# Reading an antibody interface on an acyl carrier protein

The target is an acyl carrier protein from Mycoplasmatota: MKNFYNYNMNKSVKEIVLNELKKYTKKSFGENTLLAELNIDSLDLAEIIIEAEEKFGIEIADEELMKVKTINDIILLIEKSKN

The starting binder is an antibody Fv: VH: QVQLTESGPGLVAPSQSLSITCTVSGFSLTRRRVHWVRQPPGKGLEWLVVIRALRGKYYNSALKSRLSISKDNSKSQVFLKMNSLQTDDTAMYYCARGRGAGYWGQGTTLTVSS VL: DIELTQSPATLSVTPGDSVSLSCRASQSVSYDLHWYQQKSHESPRLLIKYASELQSGIPSRFSGSGSGTDFTLSINSVETEDFGMYFCQQDEDNPWTFGGGTKLEIK

Modelled complex:
């Protein structure tokens, strides 16, 4: 898509990730929160990434998931994969 | 290319069980979710269930007691079972891939009749 | 469950007319609202995803707008091939829910 109006005008990657995470935890969190602090395991992370892949039409390599520790790591990984 | 294909018995008597299969190609069931949706003749669409890629299944609450879903990732097959069929379960049954996705099977007709 | 209410139930138009179809959700679905066309004896065809994203292969006379609870599908200069049923669908939350449909028919 040459123009980013369709998605970038409506929601940021950050907003989508944070809203999805509310389905996995009742605890308060921010971008620098560790996934381990939220009791989000590797299967939960993989399902979150699969959701992002479906929404954005991207593919994220499994080895990139191994590097994710914080919520911000998820956001940056998805943003990198869109570009 | 992504394809989904439903197969089922066609005609089933009331009180019996439905077993239908969605065979997929062009993607792995370990990487994408599959949904079942039905449509009675001349009526709207009703979502039944999703099986997630790695963990989780979510059922339509009104039908949950009668539904079960499973899959065989190596055969690229998703299986839907529905028990205690009644005539109002007569519908076209579709499998579909993903949120906002344009990938639907062609559907398989189930008729529940004596 | 999130209820989707489509209006009108039927639109009778002449080819060349422009039309708008409404879908209202019982609670916010953000932008997670999709539009499908369905012709007799066919599976649903995705037209618009995420409220406004036109799908590949869909004519540019189709467009979508809205967010939250109010959504519109617009068809500029209806063609004879456009007659059929139109459904909205949300997947912001499970279960997926569908509107009751709008039938677009020739006047």

The site is largely helical and acidic, with D44, E47, E51, E53 and E54 around nonpolar L43, A46 and I50. Antibody residues carry H: (heavy) or L: (light) and are numbered sequentially along each chain, while target residues have no prefix. All structures and binding effects here are computed by a structure prediction model, not measured.

## The heavy chain along the acidic helix

The first design combines H:R33N and L:Y50Q. H:R33 forms salt bridges with E47 and E51, and L:Y50 rests against K55. The pair is predicted to strengthen binding greatly and becomes the best design so far. In a shifted pose, H:N33 hydrogen-bonds to E51 and E54, H:R52 and H:R55 take over the salt bridges, and L:Q50 stays against K55. A shorter polar side chain may fit this spot better, though neither mutation is tested alone.

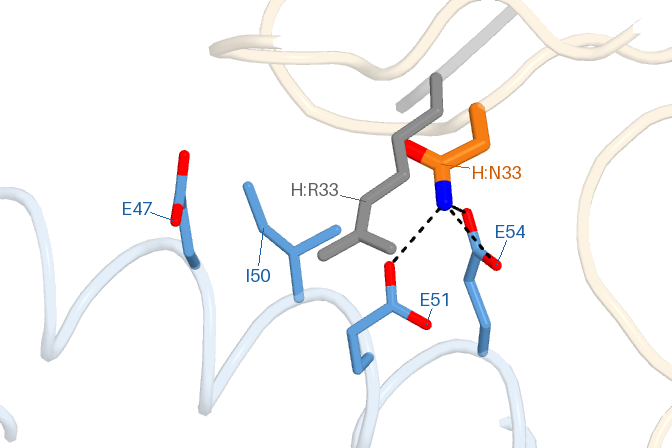
H:R33N near E47, E51 and E54, with the old side chain gray, the new one orange and target residues blue. Dashes in these pictures mark polar contacts in a single prediction; only those that persist from model to model count as bonds in the text.

Next come H:L54Y and L:N94I. H:L54 lies against L43, A46, E47 and I50, while L:N94 has no steady contact. This design scores far below the best so far. The pose moves, the tyrosine keeps only A46 and I50, and L:I94 finds no partner. H:N33 loses its hold on E54, which may explain the drop.

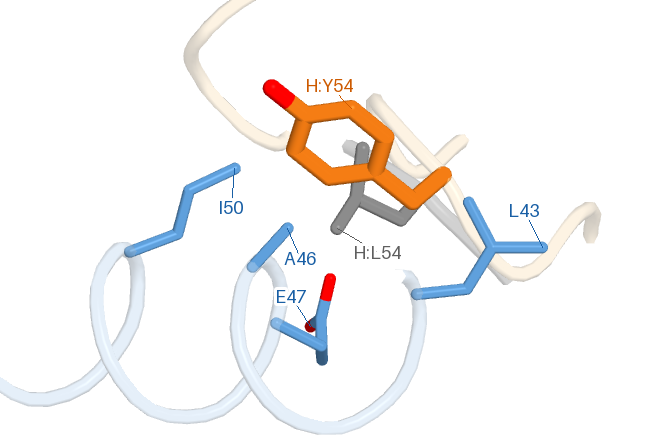
H:L54Y beside L43, A46, E47 and I50.

H:L54Y returns, replacing the same leucine contacts, now with H:G56H at a glycine with no steady contact. Binding is predicted to strengthen, and both mutations are kept. With another shift in pose, H:Y54 covers L43, A46 and E47, H:H56 meets Y24 and hydrogen-bonds to E47, and H:R52 reaches E20 and Y24. The tyrosine's value evidently depends on its company, plausibly on the histidine anchoring CDR-H2.

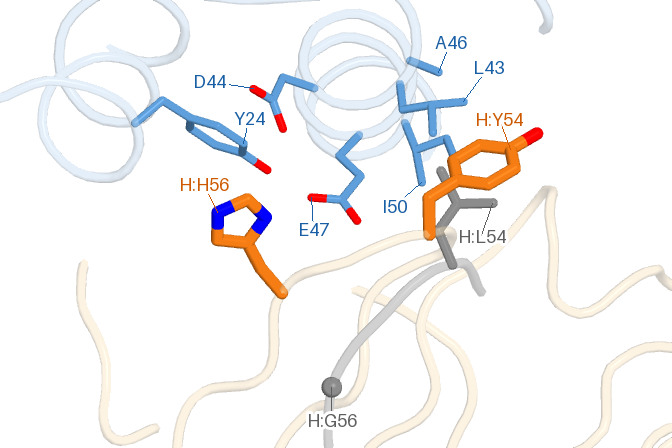
H:L54Y and H:G56H with Y24, L43, A46 and E47.

H:T30S and H:A53F replace residues that only graze the target, H:T30 at I50 and H:A53 at E47 and I50. The result scores below the best design so far. H:S30 has no steady contact. H:F53 packs against A46, E47 and I50, but H:R31 and H:R32 lose their salt bridges to E53, which may outweigh the added packing.

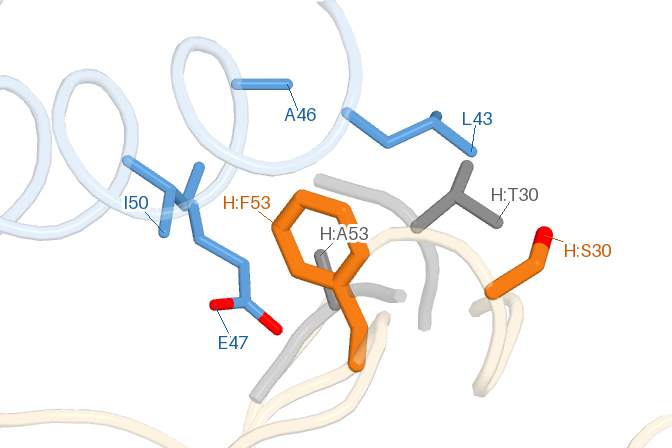
H:A53F and H:T30S with A46, E47 and I50.

## The light chain and the target's N-terminal loop

The next design carries H:A101S, L:S30W, L:Y31S and L:P95E. Of the old residues, only L:S30 even brushes the target, at E15. Together they are predicted to strengthen binding, making this the best design so far. L:W30 lies against M9 and K11, and L:S31 hydrogen-bonds to N10, while H:S101 and L:E95 have no steady partners. L:E92 and L:D93 also reach K11 and K23. The broader light-chain footprint probably helps, but the credit cannot be divided.

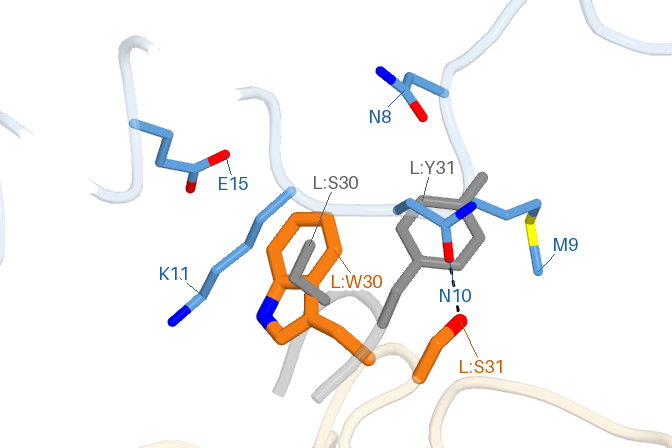
L:S30W and L:Y31S beside M9, N10, K11 and E15.

## Polar contacts of CDR-H1 and CDR-H2

H:N33I and H:Y54N alter the asparagine bonded to E51 and E54 and the tyrosine covering L43, A46 and E47. Predicted binding weakens sharply. The pose shifts, leaving H:I33 against I50 and H:N54 against L43 and E47, with a hydrogen bond to D44. An isoleucine side chain cannot hydrogen-bond to glutamates, a likely cost alongside the loss of the ring.

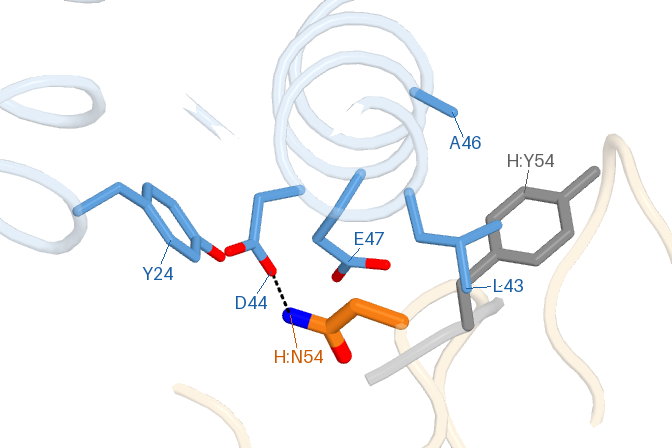
H:Y54N near L43, D44, A46 and E47.

H:R52Q comes with L:S31Y. H:R52 bridges E20 and E51, hydrogen-bonds to Y24 and packs against E47, while L:S31 bonds to N10. The design falls far below the best so far. H:Q52 retains only a hydrogen bond to E51. L:Y31 reaches K11 and the M9 backbone, but L:W30 loses M9. Glutamine probably lacks the reach and charge to join both helices.

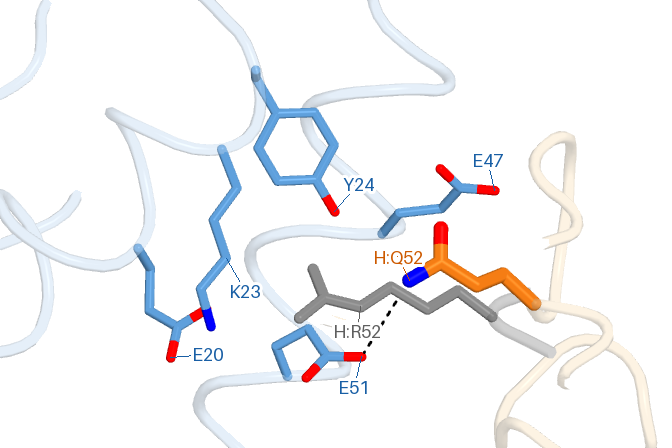
H:R52Q among E20, Y24, E47 and E51.

H:R31Y and H:R55N replace two arginines. H:R31 pairs with E53 and D62, and H:R55 pairs with D41 and D44 while lying against L43. Much weaker binding is predicted. H:Y31 merely skims I50, and H:N55 has no steady contact. Losing salt bridges at both ends of this acidic surface is the likely cause.

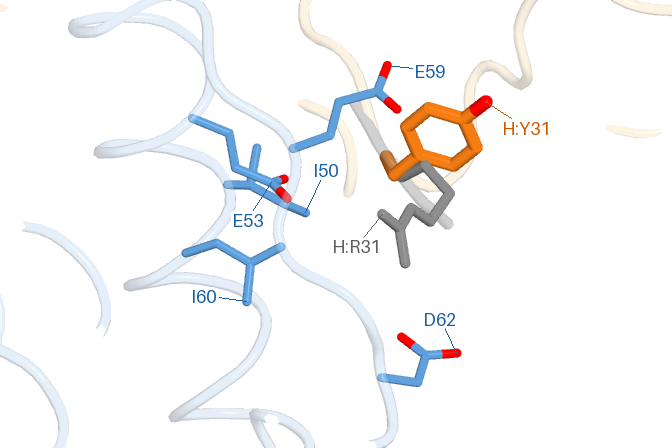
H:R31Y near I50, E53 and D62.

H:A53H and H:R55M change the alanine near E47 and I50 and the arginine paired with D41 and D44. This design scores well below the best so far. H:H53 packs against E47 and I50, but H:M55 finds no steady partner and H:R52 loses Y24. Methionine offers length without charge, which probably suits the aspartates poorly.

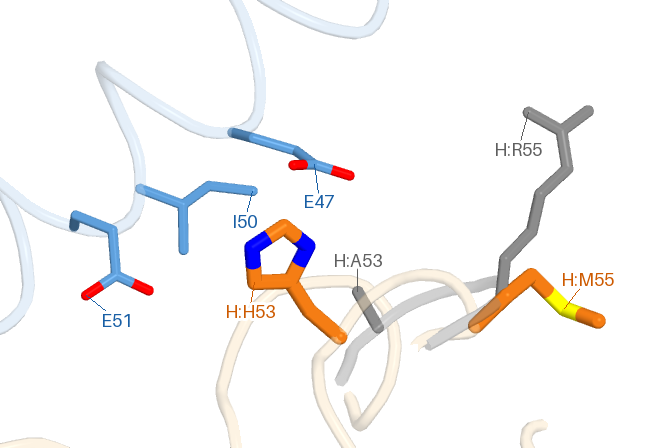
H:R55M and H:A53H with E47, I50 and E51, the old binder laid onto the new pose.

In H:R32K with H:A53I, the old arginine bridges E53 and lies against E54, and the alanine again makes only glancing contact. The design scores about level with the best so far, which stays in place. H:K32 just touches E54, while H:I53 packs against A46, E47 and I50. Added packing may offset the salt bridges lost at H:32, H:R31 and H:R55.

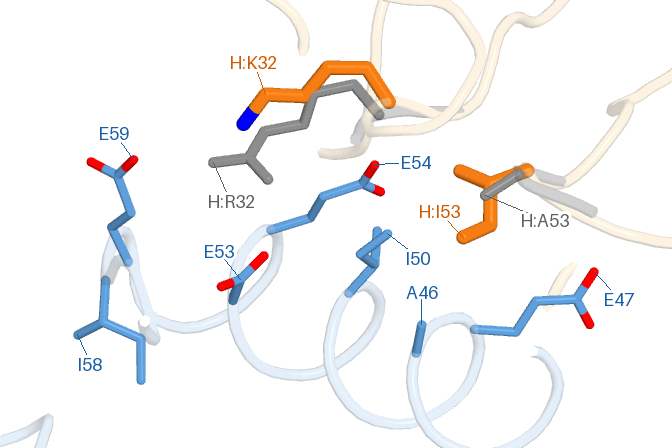
H:A53I and H:R32K with A46, E47, I50, E53 and E54.

H:R55K and H:H56G act on the arginine at D41 and D44 and the histidine at Y24 and E47. They are predicted to weaken binding substantially. H:K55 preserves both salt bridges, though not the backbone hydrogen bond to E47. H:G56 hardly reaches E47, and H:R52 lets go of Y24. With the charge conserved, suspicion falls mainly on the missing histidine.

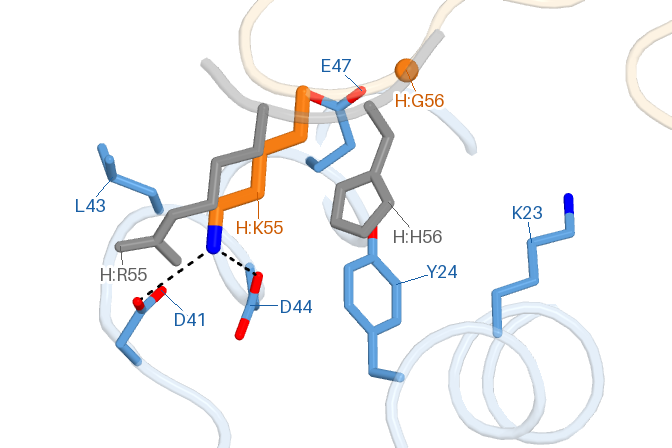
H:R55K and H:H56G with Y24, D41, D44 and E47.

## CDR-H3 and the surrounding contacts

H:R32I and H:G98S replace the arginine at E53 and E54 and a glycine that lightly touches E54. The pair scores far below the best design so far. H:I32 only brushes I50 and E54. H:S98 gains a hydrogen bond to E54, but H:R99 and L:K49 lose theirs to that residue. The serine may disturb this network, or position H:32 may need its charge.

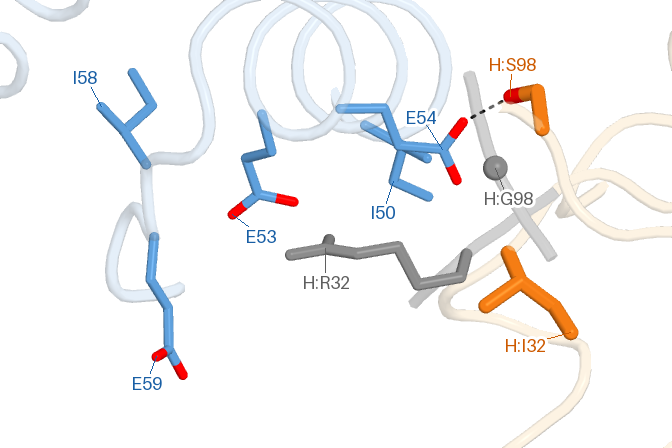
H:R32I and H:G98S near I50, E53 and E54.

Another design combines H:T30P, H:Y54R, H:R99G and L:D32G. H:T30 grazes I50, H:Y54 covers L43, A46 and E47, H:R99 engages E51 and E54, and L:D32 pairs with K55. Predicted binding is much weaker. H:P30 and H:R54 keep their predecessors' contacts, whereas each glycine gives up a salt bridge. Those losses may matter most, even though L:E92 picks up K55.

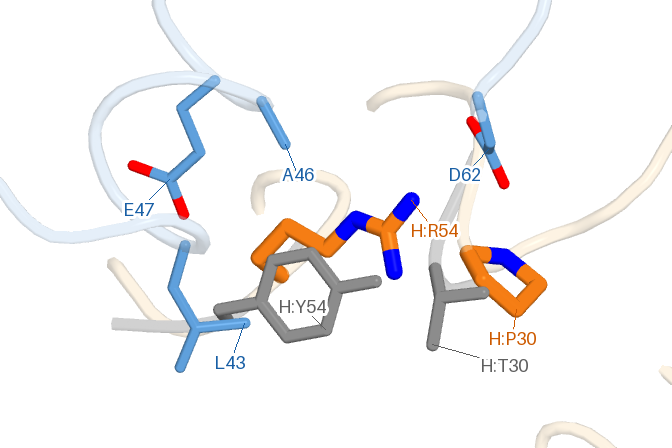
H:Y54R and H:T30P with L43, A46, E47 and D62.

H:R52S, H:A53V, H:H56T and L:S31R arrive together. The old residues hold E20, Y24 and E51 (H:R52), skim E47 and I50 (H:A53), engage Y24 and E47 (H:H56), and bond to N10 (L:S31). The design scores far below the best so far. No reliable pose emerges, so new contacts cannot be read, but removing both partners of Y24 is a plausible cause.

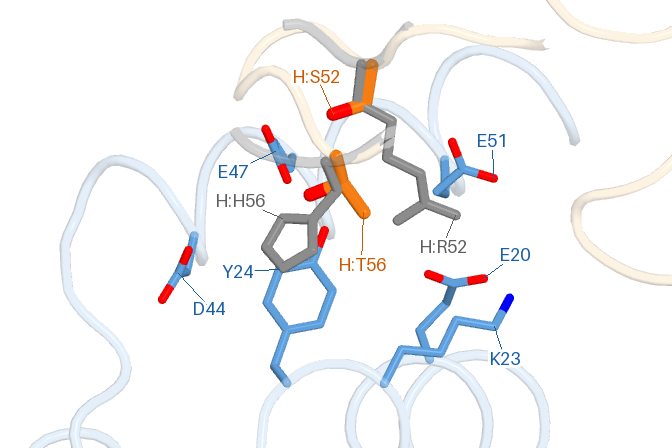
H:R52S and H:H56T with E20, Y24, E47 and E51, the variant laid onto the earlier design's pose.

H:R31G and H:R52G remove the side chains that bridge E53 and D62, and E20 and E51, respectively. A large predicted weakening follows. The model again cannot place the antibody with confidence, consistent with these arginines helping to fix its position.

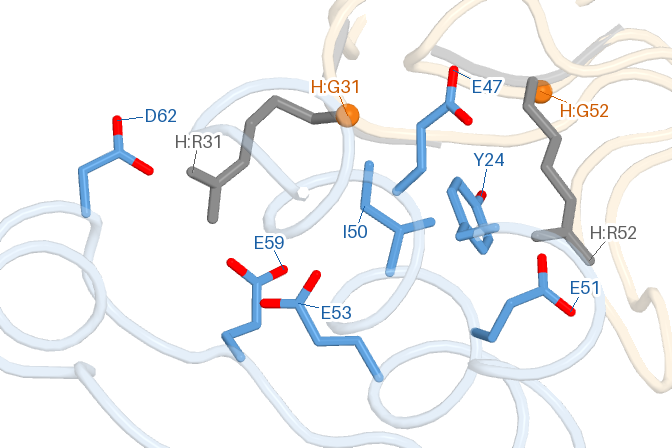
H:R52G and H:R31G with Y24, E51, E53 and D62, the variant laid onto the earlier design's pose.

## What the target asks of a binder

The best design overall carries H:R33N, H:L54Y, H:G56H, H:A101S, L:S30W, L:Y31S, L:Y50Q and L:P95E. It scores far above the start and has a confidently predicted interface.

Its sequence is: VH: QVQLTESGPGLVAPSQSLSITCTVSGFSLTRRNVHWVRQPPGKGLEWLVVIRAYRHKYYNSALKSRLSISKDNSKSQVFLKMNSLQTDDTAMYYCARGRGSGYWGQGTTLTVSS VL: DIELTQSPATLSVTPGDSVSLSCRASQSVWSDLHWYQQKSHESPRLLIKQASELQSGIPSRFSGSGSGTDFTLSINSVETEDFGMYFCQQDEDNEWTFGGGTKLEIK

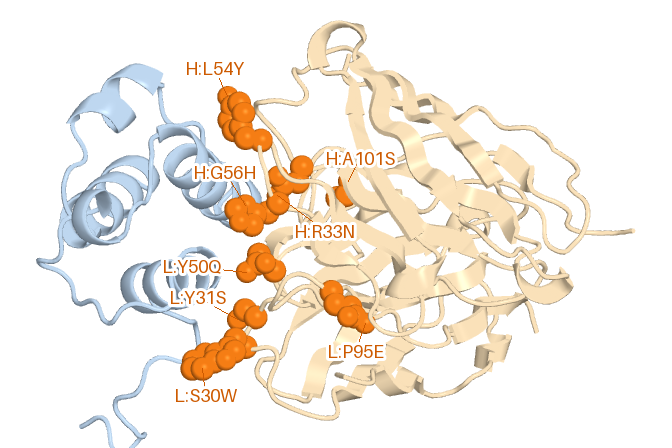
The whole final complex, with the target pale blue, the binder pale orange and side chains that differ from the start as orange spheres.

The predictions favor arginines spread across the acidic face: H:R31 at E53 and D62, H:R52 at E20 and E51, H:R55 at D41 and D44, and H:R99 at E51. Between them, they favor a short hydrogen-bonding residue, H:N33, at E51 and E54, and the rings of H:Y54 and H:H56 along L43, A46, E47 and Y24. On the light chain, the favored pattern is a large aromatic at M9 and K11, a small polar residue at N10, and acidic side chains facing K11, K23 and K55.

Because mutations always come in groups, these preferences are inferences. The predictions argue against neutralizing those arginines, removing H:H56 or putting a nonpolar residue at H:33. Extra bulk at H:53 brings no net gain in any design tried, so new packing seems worthwhile only if the surrounding salt bridges and hydrogen bonds survive.